A binder must strip water from the surface it covers, which is easy over hydrocarbon side chains but costly over polar ones unless they find new partners. The site on this DUF2147 domain-containing protein from Devosia presented both kinds, with aliphatic, aromatic and charged residues spread across strands and loops. The binder was a 119-residue nanobody. No experiment stood behind the structures or binding outcomes described here; all were computed predictions.

Target sequence: MKTFWKAGLGLAMAAAMAAPSMAQGVDVTGMWRPDKNSDYEMSMCGKDNAQLCIKVVALRGNMDSDKNRPYLNTYLIDKAKPSGQGRWKGKLSLFGQTGDATLTLNGANTMNVKACAYIVVCREITLTRVQ

Starting nanobody: QVQLVESGGGMVQPGGSLRLSCAASGFTFSSYEMSWVRRAPGKGPEWVSYISSDGGTTLYADSVKGRFTISRDNAKNTLYLQMNSLKPEDTALYYCARFESGNLFSFYWGQGTQVTVSS

The two are predicted to dock like this:
Amino acid sequence: MKTFWKAGLGLAMAAAMAAPSMAQGVDVTGMWRPDKNSDYEMSMCGKDNAQLCIKVVALRGNMDSDKNRPYLNTYLIDKAKPSGQGRWKGKLSLFGQTGDATLTLNGANTMNVKACAYIVVCREITLTRVQ
Amino acid sequence: QVQLVESGGGMVQPGGSLRLSCAASGFTFSSYEMSWVRRAPGKGPEWVSYISSDGGTTLYADSVKGRFTISRDNAKNTLYLQMNSLKPEDTALYYCARFESGNLFSFYWGQGTQVTVSS
Repeated sequence: MKTFWKAGLGLAMAAAMAAPSMAQGVDVTGMWRPDKNSDYEMSMCGKDNAQLCIKVVALRGNMDSDKNRPYLNTYLIDKAKPSGQGRWKGKLSLFGQTGDATLTLNGANTMNVKACAYIVVCREITLTRVQ
Repeated sequence: QVQLVESGGGMVQPGGSLRLSCAASGFTFSSYEMSWVRRAPGKGPEWVSYISSDGGTTLYADSVKGRFTISRDNAKNTLYLQMNSLKPEDTALYYCARFESGNLFSFYWGQGTQVTVSS
């Protein structure tokens, strides 16, 4: 072996650190829930099919109202850009306003979403994958 | 059950004033930020104004800034919208809204109160 690996592979802790991260590919597409009464569909979209889109696809119970129904089958997040492993940044569009959103995968089945309008009006929720 | 009941709407001439009220019940009002949202005929909902739970931060849509003032009285569980210098484009059904804490887009709102500014 031409490399001084045996010493250098001890230093390959960076590679070992990267290897577990690179081996943890998580497909985020599919159905997720913010609560028991709504479903969101996550899909890959946009440039290089690498951006994240979130659509409201179901409303039930108290979420199934004449005031909420206009959002059914609309995108809350459109083309959020990757911003690190398991992280996306995009825009939330609601009530004619656009705010910044950060989406962070927390394990294979949980995602945290923080969305802010006017820098001081923020929401933070947890999405859970539908099994 | 969360309830929000808007009142104080009516018909006014351009340049007039109205004060809307929203009575809240079924939740700890002082723990929630609140908004006013309006829906003009044939249009989707439009955000109007926001107030933090303690009243310390207020925000306004550009179309109403300088004319409308949001306020709250946490002891009375009541949200207010003072509307001055009203214009025909302010004609809408006005709702007070509390965002659902576990959801990005949804909120609780009442039946609304109609504001009509005659041209």

Residues are numbered sequentially along each chain, without an antibody numbering scheme. Each mutation was made in the working design, meaning the best nanobody up to that point, and judged against it.

## Design 1: p.Tyr50Phe

Tyr50, in the nanobody's CDR2, rested against target Val121. For p.Tyr50Phe, the predicted binding verdict was neutral, and the working design stayed as it was. Phenylalanine kept the same contact, suggesting that the tyrosine hydroxyl contributed little.

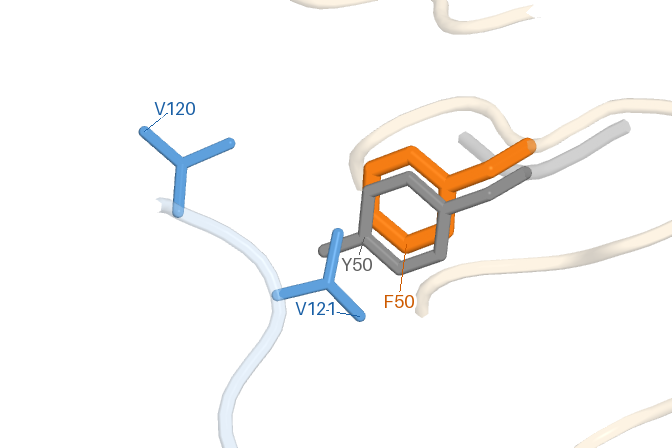
The p.Tyr50Phe site, with the old side chain in gray, the new one in orange, and target Val120 and Val121 in blue. Only one of the repeated predictions is pictured each time, with dashes for its possible hydrogen bonds; some don't hold up in repeat predictions, and the text doesn't count them.

## Design 2: p.Leu104Phe

Leu104 in CDR3 touched target Val113 and Ile125 and made a backbone hydrogen bond to Tyr40. The p.Leu104Phe variant's affinity was estimated to be higher, so it became the working design. The hydrogen bond disappeared, but the ring kept both nonpolar neighbors and reached target Leu92, Ala115 and Arg123, probably filling this largely hydrophobic pocket more completely.

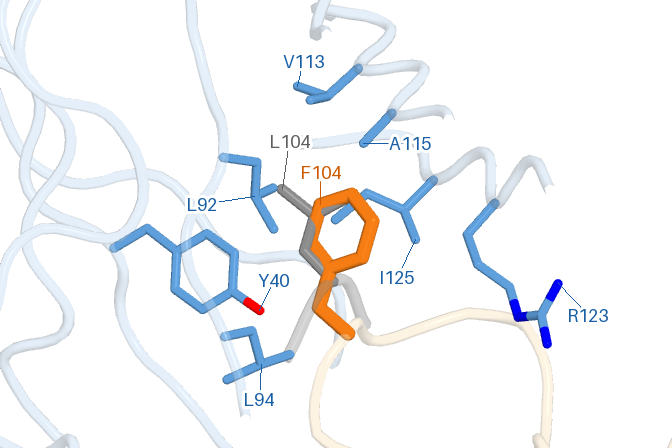
The p.Leu104Phe site with target Leu92, Val113, Ala115, Arg123 and Ile125.

## Design 3: p.Asn103Ile

Asn103 in CDR3 hydrogen-bonded to target Asp35, Ser38 and Tyr40 and lay against Pro34 and Met63. With p.Asn103Ile, the nanobody was predicted to bind far worse, and asparagine stayed. No reliable binding arrangement emerged. Isoleucine's side chain cannot form hydrogen bonds, so it may have left those polar groups without partners.

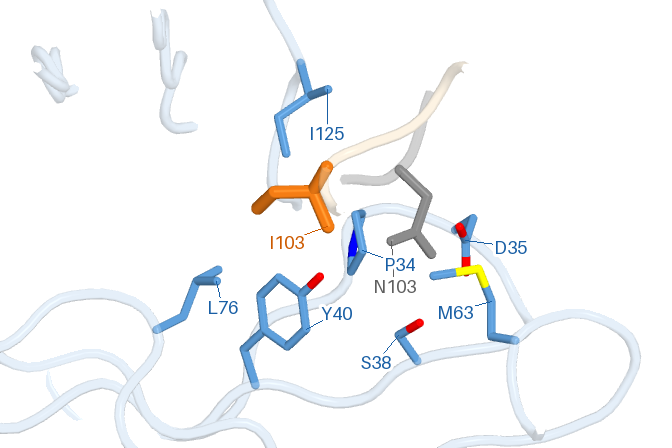
The p.Asn103Ile site with target Pro34, Asp35, Ser38 and Tyr40.

## Design 4: p.Phe104Tyr

The nanobody's Phe104 sat among target Leu92, Val113, Ala115, Arg123 and Ile125. For the p.Phe104Tyr variant, modelled binding deteriorated sharply, and the mutation was dropped. The complex was too uncertain to read contacts from, but burying a hydroxyl among hydrocarbons plausibly cost hydration without repaying it.

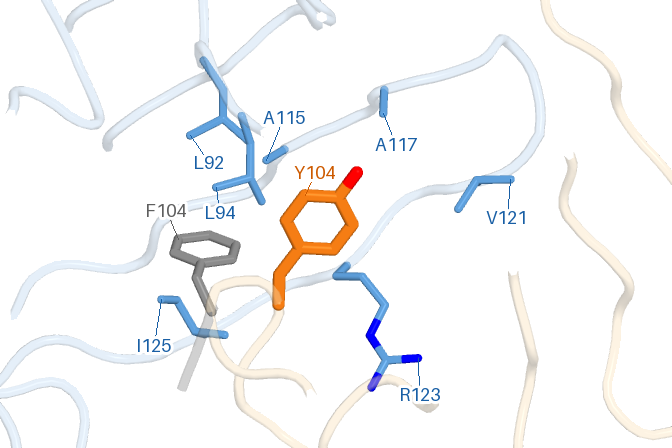
The p.Phe104Tyr site with target Leu92, Ala115, Arg123 and Ile125.

## Design 5: p.Phe105Thr

Phe105 in CDR3 contacted target Tyr40, Val56, Asn68, Tyr71, Leu76 and Leu94, with a backbone hydrogen bond to Asn68. The computed outcome of p.Phe105Thr was a large loss of binding, so phenylalanine remained. Threonine preserved the backbone bond but nestled only against target Leu76, apparently leaving much of the cavity empty.

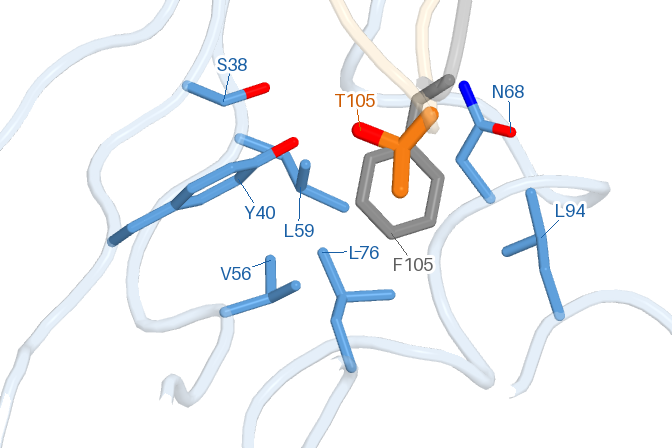
The p.Phe105Thr site with target Tyr40, Val56, Asn68, Leu76 and Leu94.

## Design 6: p.Phe105Asn

The same nanobody ring, surrounded mostly by aliphatic and aromatic target residues, was next exchanged for an amide. The prediction for p.Phe105Asn was a large loss of affinity, and it was discarded. The variant could not be placed with confidence; asparagine was probably too small and polar to replace the ring.

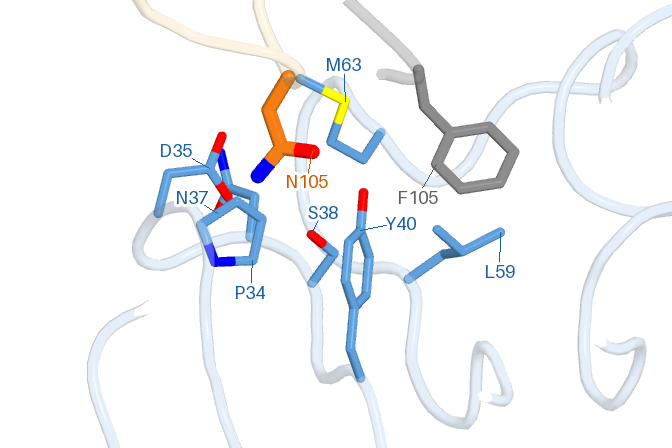
The p.Phe105Asn variant laid onto the working design's pose, with target Asp35, Tyr40, Leu59 and Met63.

## Design 7: p.Phe99Asp

Phe99 in CDR3 leaned on target Arg123. Looking at p.Phe99Asp, the predicted binding verdict was unfavorable, and Phe99 was retained. Aspartate formed a salt bridge with that arginine, and nanobody Glu100 and Asn103 gained backbone hydrogen bonds to it. These gains did not explain the result, though they may have failed to repay lost ring packing and the dehydration of a carboxylate.

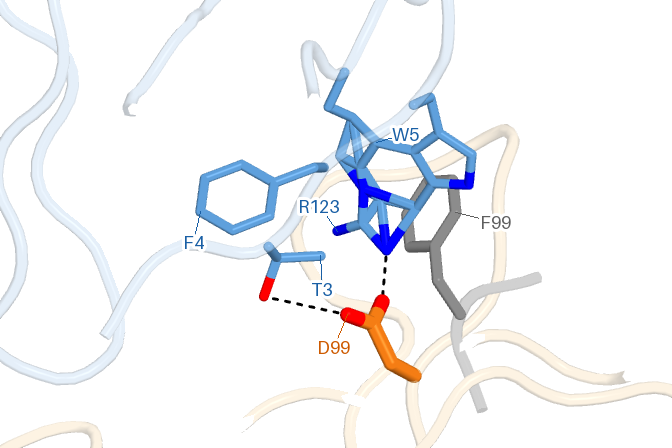
The p.Phe99Asp site with target Thr3, Phe4, Trp5 and Arg123.

## Design 8: p.Asn103Asp

The nanobody's Asn103, bonded to target Asp35, Ser38 and Tyr40, was replaced by an acid of similar shape. The p.Asn103Asp variant's affinity was estimated to be lower, and it was not kept. The bonds to target Ser38 and Tyr40 survived and a contact with Lys36 appeared, but the bond to Asp35 vanished. Aspartate lacks the amide's hydrogen-bond donor and would repel another acid; its partial network may explain why it fared less badly than isoleucine.

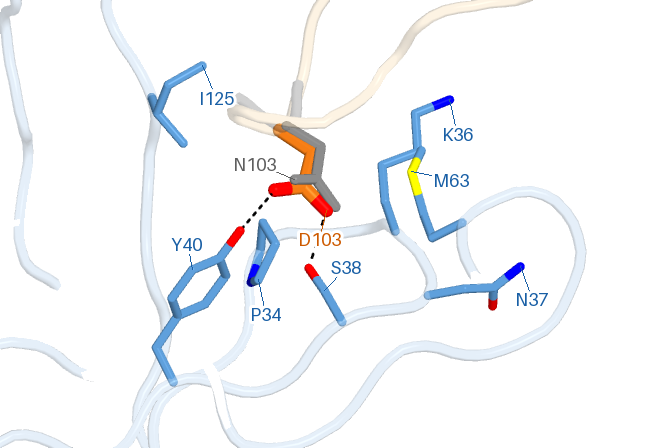
The p.Asn103Asp site with target Pro34, Lys36, Ser38 and Tyr40.

## Design 9: p.Phe104Lys

The nanobody's Phe104 touched target Arg123 and four aliphatic side chains. With p.Phe104Lys, binding was expected to be far worse, and the working design stood. No dependable pose was found. Burying a positive charge in a greasy pocket beside an arginine was the likely difficulty.

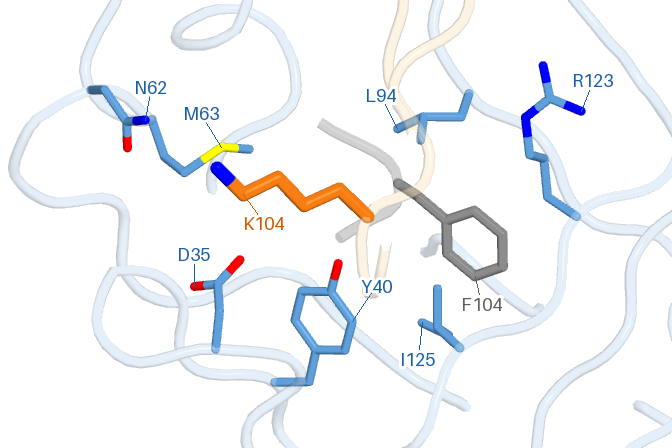
The p.Phe104Lys site with target Tyr40, Leu94, Arg123 and Ile125.

## Design 10: p.Phe105Trp

The nanobody's Phe105, lodged among target residues including Val56, Tyr71 and Leu76, was changed to a larger aromatic. For the p.Phe105Trp variant, predicted binding deteriorated greatly, and it was set aside. Its placement was uncertain, but the indole may have been too bulky. Together with threonine and asparagine, this suggested a cavity suited to a phenyl ring.

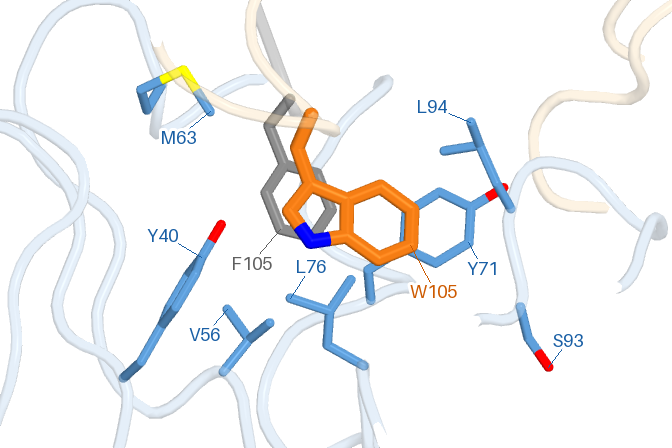
The p.Phe105Trp site with target Tyr40, Val56, Tyr71, Leu76 and Leu94.

## Design 11: p.Tyr50Glu

Tyr50 in CDR2 still touched only target Val121. The computed outcome of p.Tyr50Glu was an improvement in binding, and it joined Phe104 in the working design. Glutamate kept that contact and added a salt bridge to target Arg123, the likely source of the gain. Unlike aspartate at nanobody position 99, it supplied charge without removing the ring that lay against the arginine.

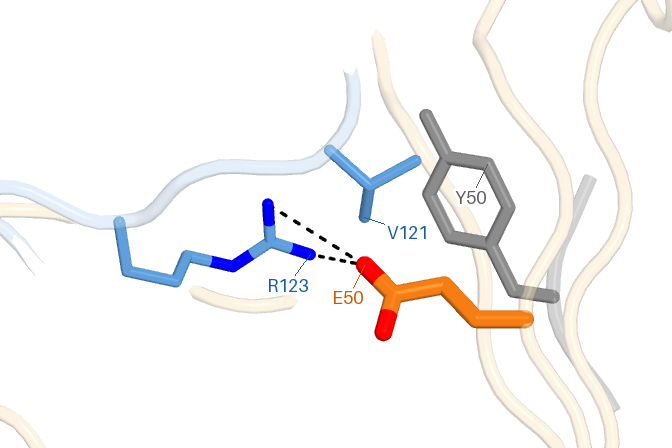
The p.Tyr50Glu site with target Val121 and Arg123.

## Design 12: p.Phe107Tyr

Phe107 in CDR3 lay against target Phe95. The prediction for p.Phe107Tyr was a gain of affinity, and the mutation was carried forward. Tyrosine preserved the aromatic contact and hydrogen-bonded to target Arg123. The hydroxyl that had been so costly at nanobody position 104 probably helped here because it found a partner.

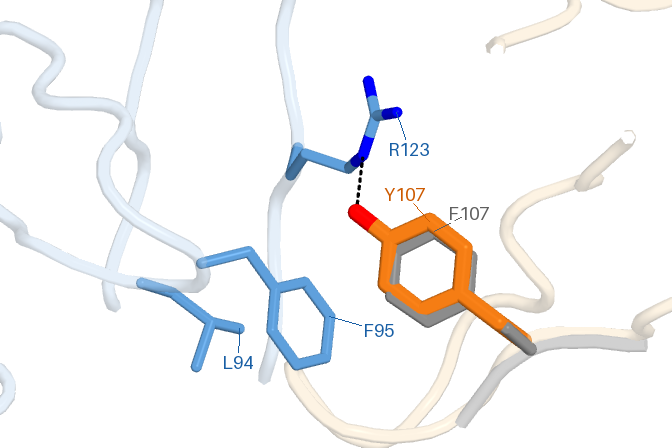
The p.Phe107Tyr site with target Leu94, Phe95 and Arg123.

## Design 13: p.Gly102Phe

Gly102 in CDR3 only grazed target Pro34 and Ile125. For p.Gly102Phe, the predicted binding verdict was strongly unfavorable, so glycine stayed. The new ring touched target Asp35, while contacts shifted elsewhere, including loss of the salt bridge between nanobody Arg39 and target Asp66. Those shifts did not clearly explain so large a loss; the loop may have needed glycine's compactness or backbone freedom.

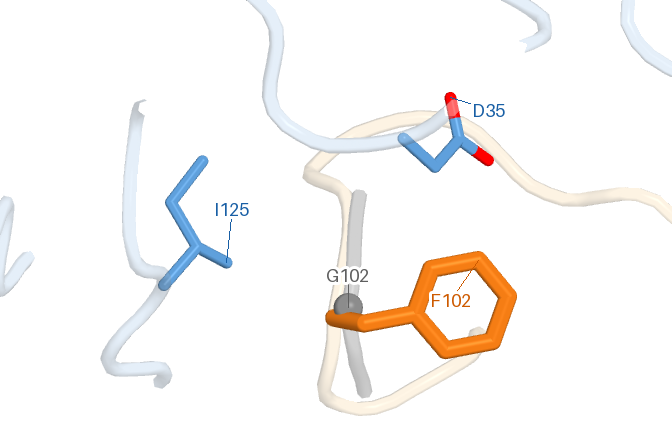
The p.Gly102Phe site with target Asp35 and Ile125.

## Design 14: p.Tyr107Arg

The nanobody's Tyr107 engaged target Phe95 and Arg123. The p.Tyr107Arg variant's affinity was estimated to be higher, making it the working design. Arginine took different target partners, forming a salt bridge with Asp35, hydrogen-bonding to Asn37 and Asn62, and lying along Asn62 and Met63. Nanobody Phe99 picked up contact with target Phe95. This polar network apparently outweighed several lost contacts, among them the salt bridge from nanobody Arg39 to target Asp66.

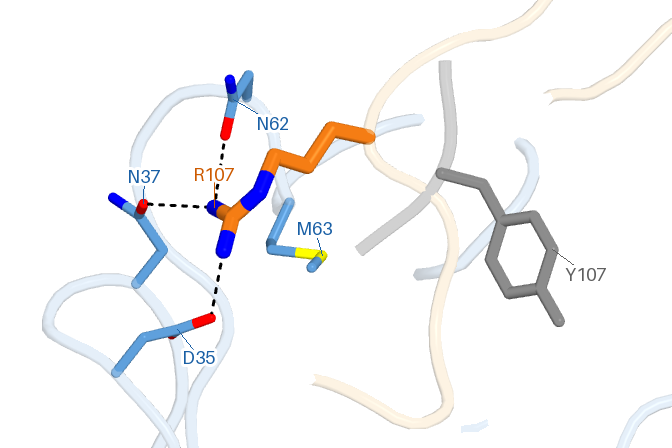
The p.Tyr107Arg site, with the old binder laid onto the new pose beside target Asp35, Asn37, Asn62 and Met63.

## Design 15: p.Arg107Leu

The nanobody's Arg107 linked target Asp35, Asn37, Asn62 and Met63. With p.Arg107Leu, the nanobody was predicted to bind far worse, and arginine was kept. Leucine found no lasting contact, and nanobody Ser106 lost its backbone hydrogen bond to target Asn68. Leucine seemingly offered neither arginine's polar bonds nor the aromatic contact of the earlier rings.

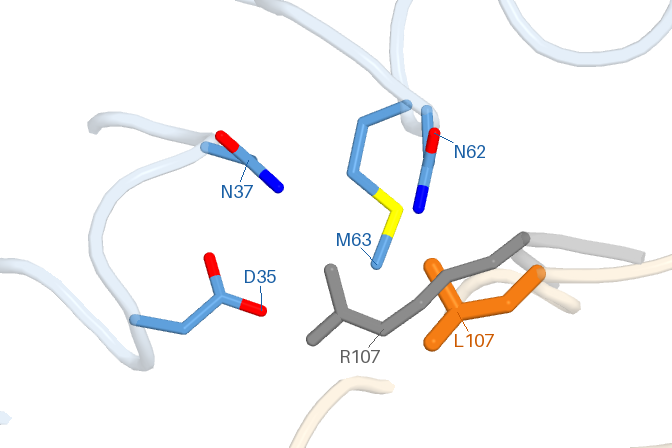
The p.Arg107Leu site with target Asp35, Asn37, Asn62 and Met63.

## Design 16: p.Phe104Leu

The nanobody's Phe104, still among target Leu92, Val113, Ala115, Arg123 and Ile125, was reverted to the starting residue. The computed outcome of p.Phe104Leu was a loss of binding, so phenylalanine remained. Leucine reached only target Leu92 and Ile125, and nanobody Asn103 lost its bond to target Ser38. The penalty was milder than for tyrosine or lysine, suggesting that this pocket tolerated underfilling better than polarity.

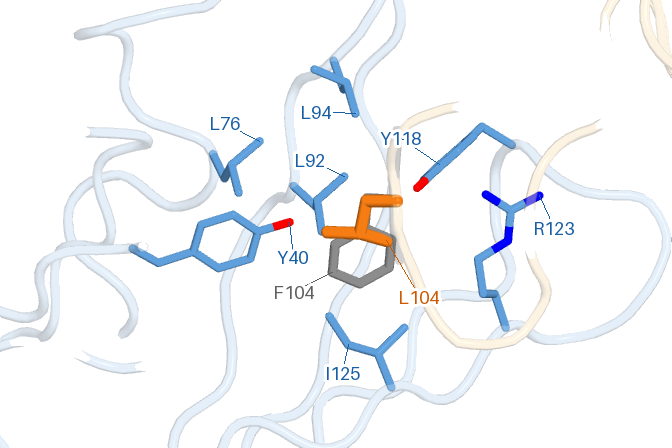
The p.Phe104Leu site with target Tyr40, Leu92, Arg123 and Ile125.

## The final design

The best design overall was design 14, which combined p.Tyr50Glu, p.Leu104Phe and p.Phe107Arg relative to the start. It was predicted to bind far better than the starting nanobody, with a confidently modelled interface.

Final nanobody: QVQLVESGGGMVQPGGSLRLSCAASGFTFSSYEMSWVRRAPGKGPEWVSEISSDGGTTLYADSVKGRFTISRDNAKNTLYLQMNSLKPEDTALYYCARFESGNFFSRYWGQGTQVTVSS

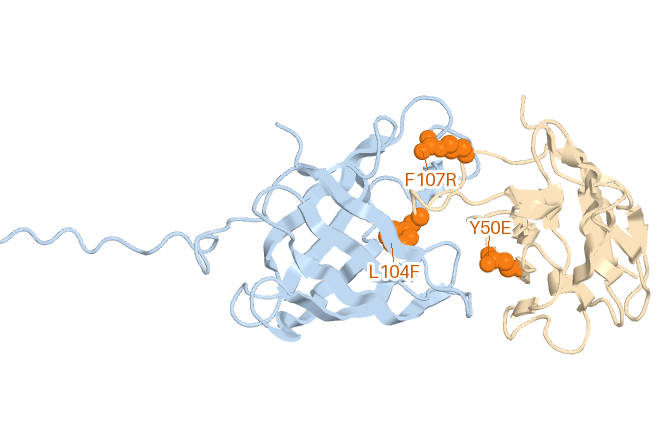
The final complex, with the target in pale blue, the nanobody in pale orange, and side chains that differ from the start as orange spheres.

## What the predictions favored

The predictions favored a CDR3 with phenylalanines at 104 and 105 filling hydrophobic pockets, flanked by Asn103 and Arg107, whose hydrogen-bond donors met target Asp35 and nearby polar residues. Around target Arg123, they favored nanobody Glu50 together with the ring of Phe99. Nanobody Glu33 also paired with that arginine, and framework Pro45, Trp47 and Trp109 contacted target Phe95, though these positions were never varied.

The changes to avoid in the binder, by these predictions, were polar or smaller side chains at 104, small polar or oversized ones at 105, bulk at 102, loss of the amide at 103, leucine at 107 and aspartate at 99.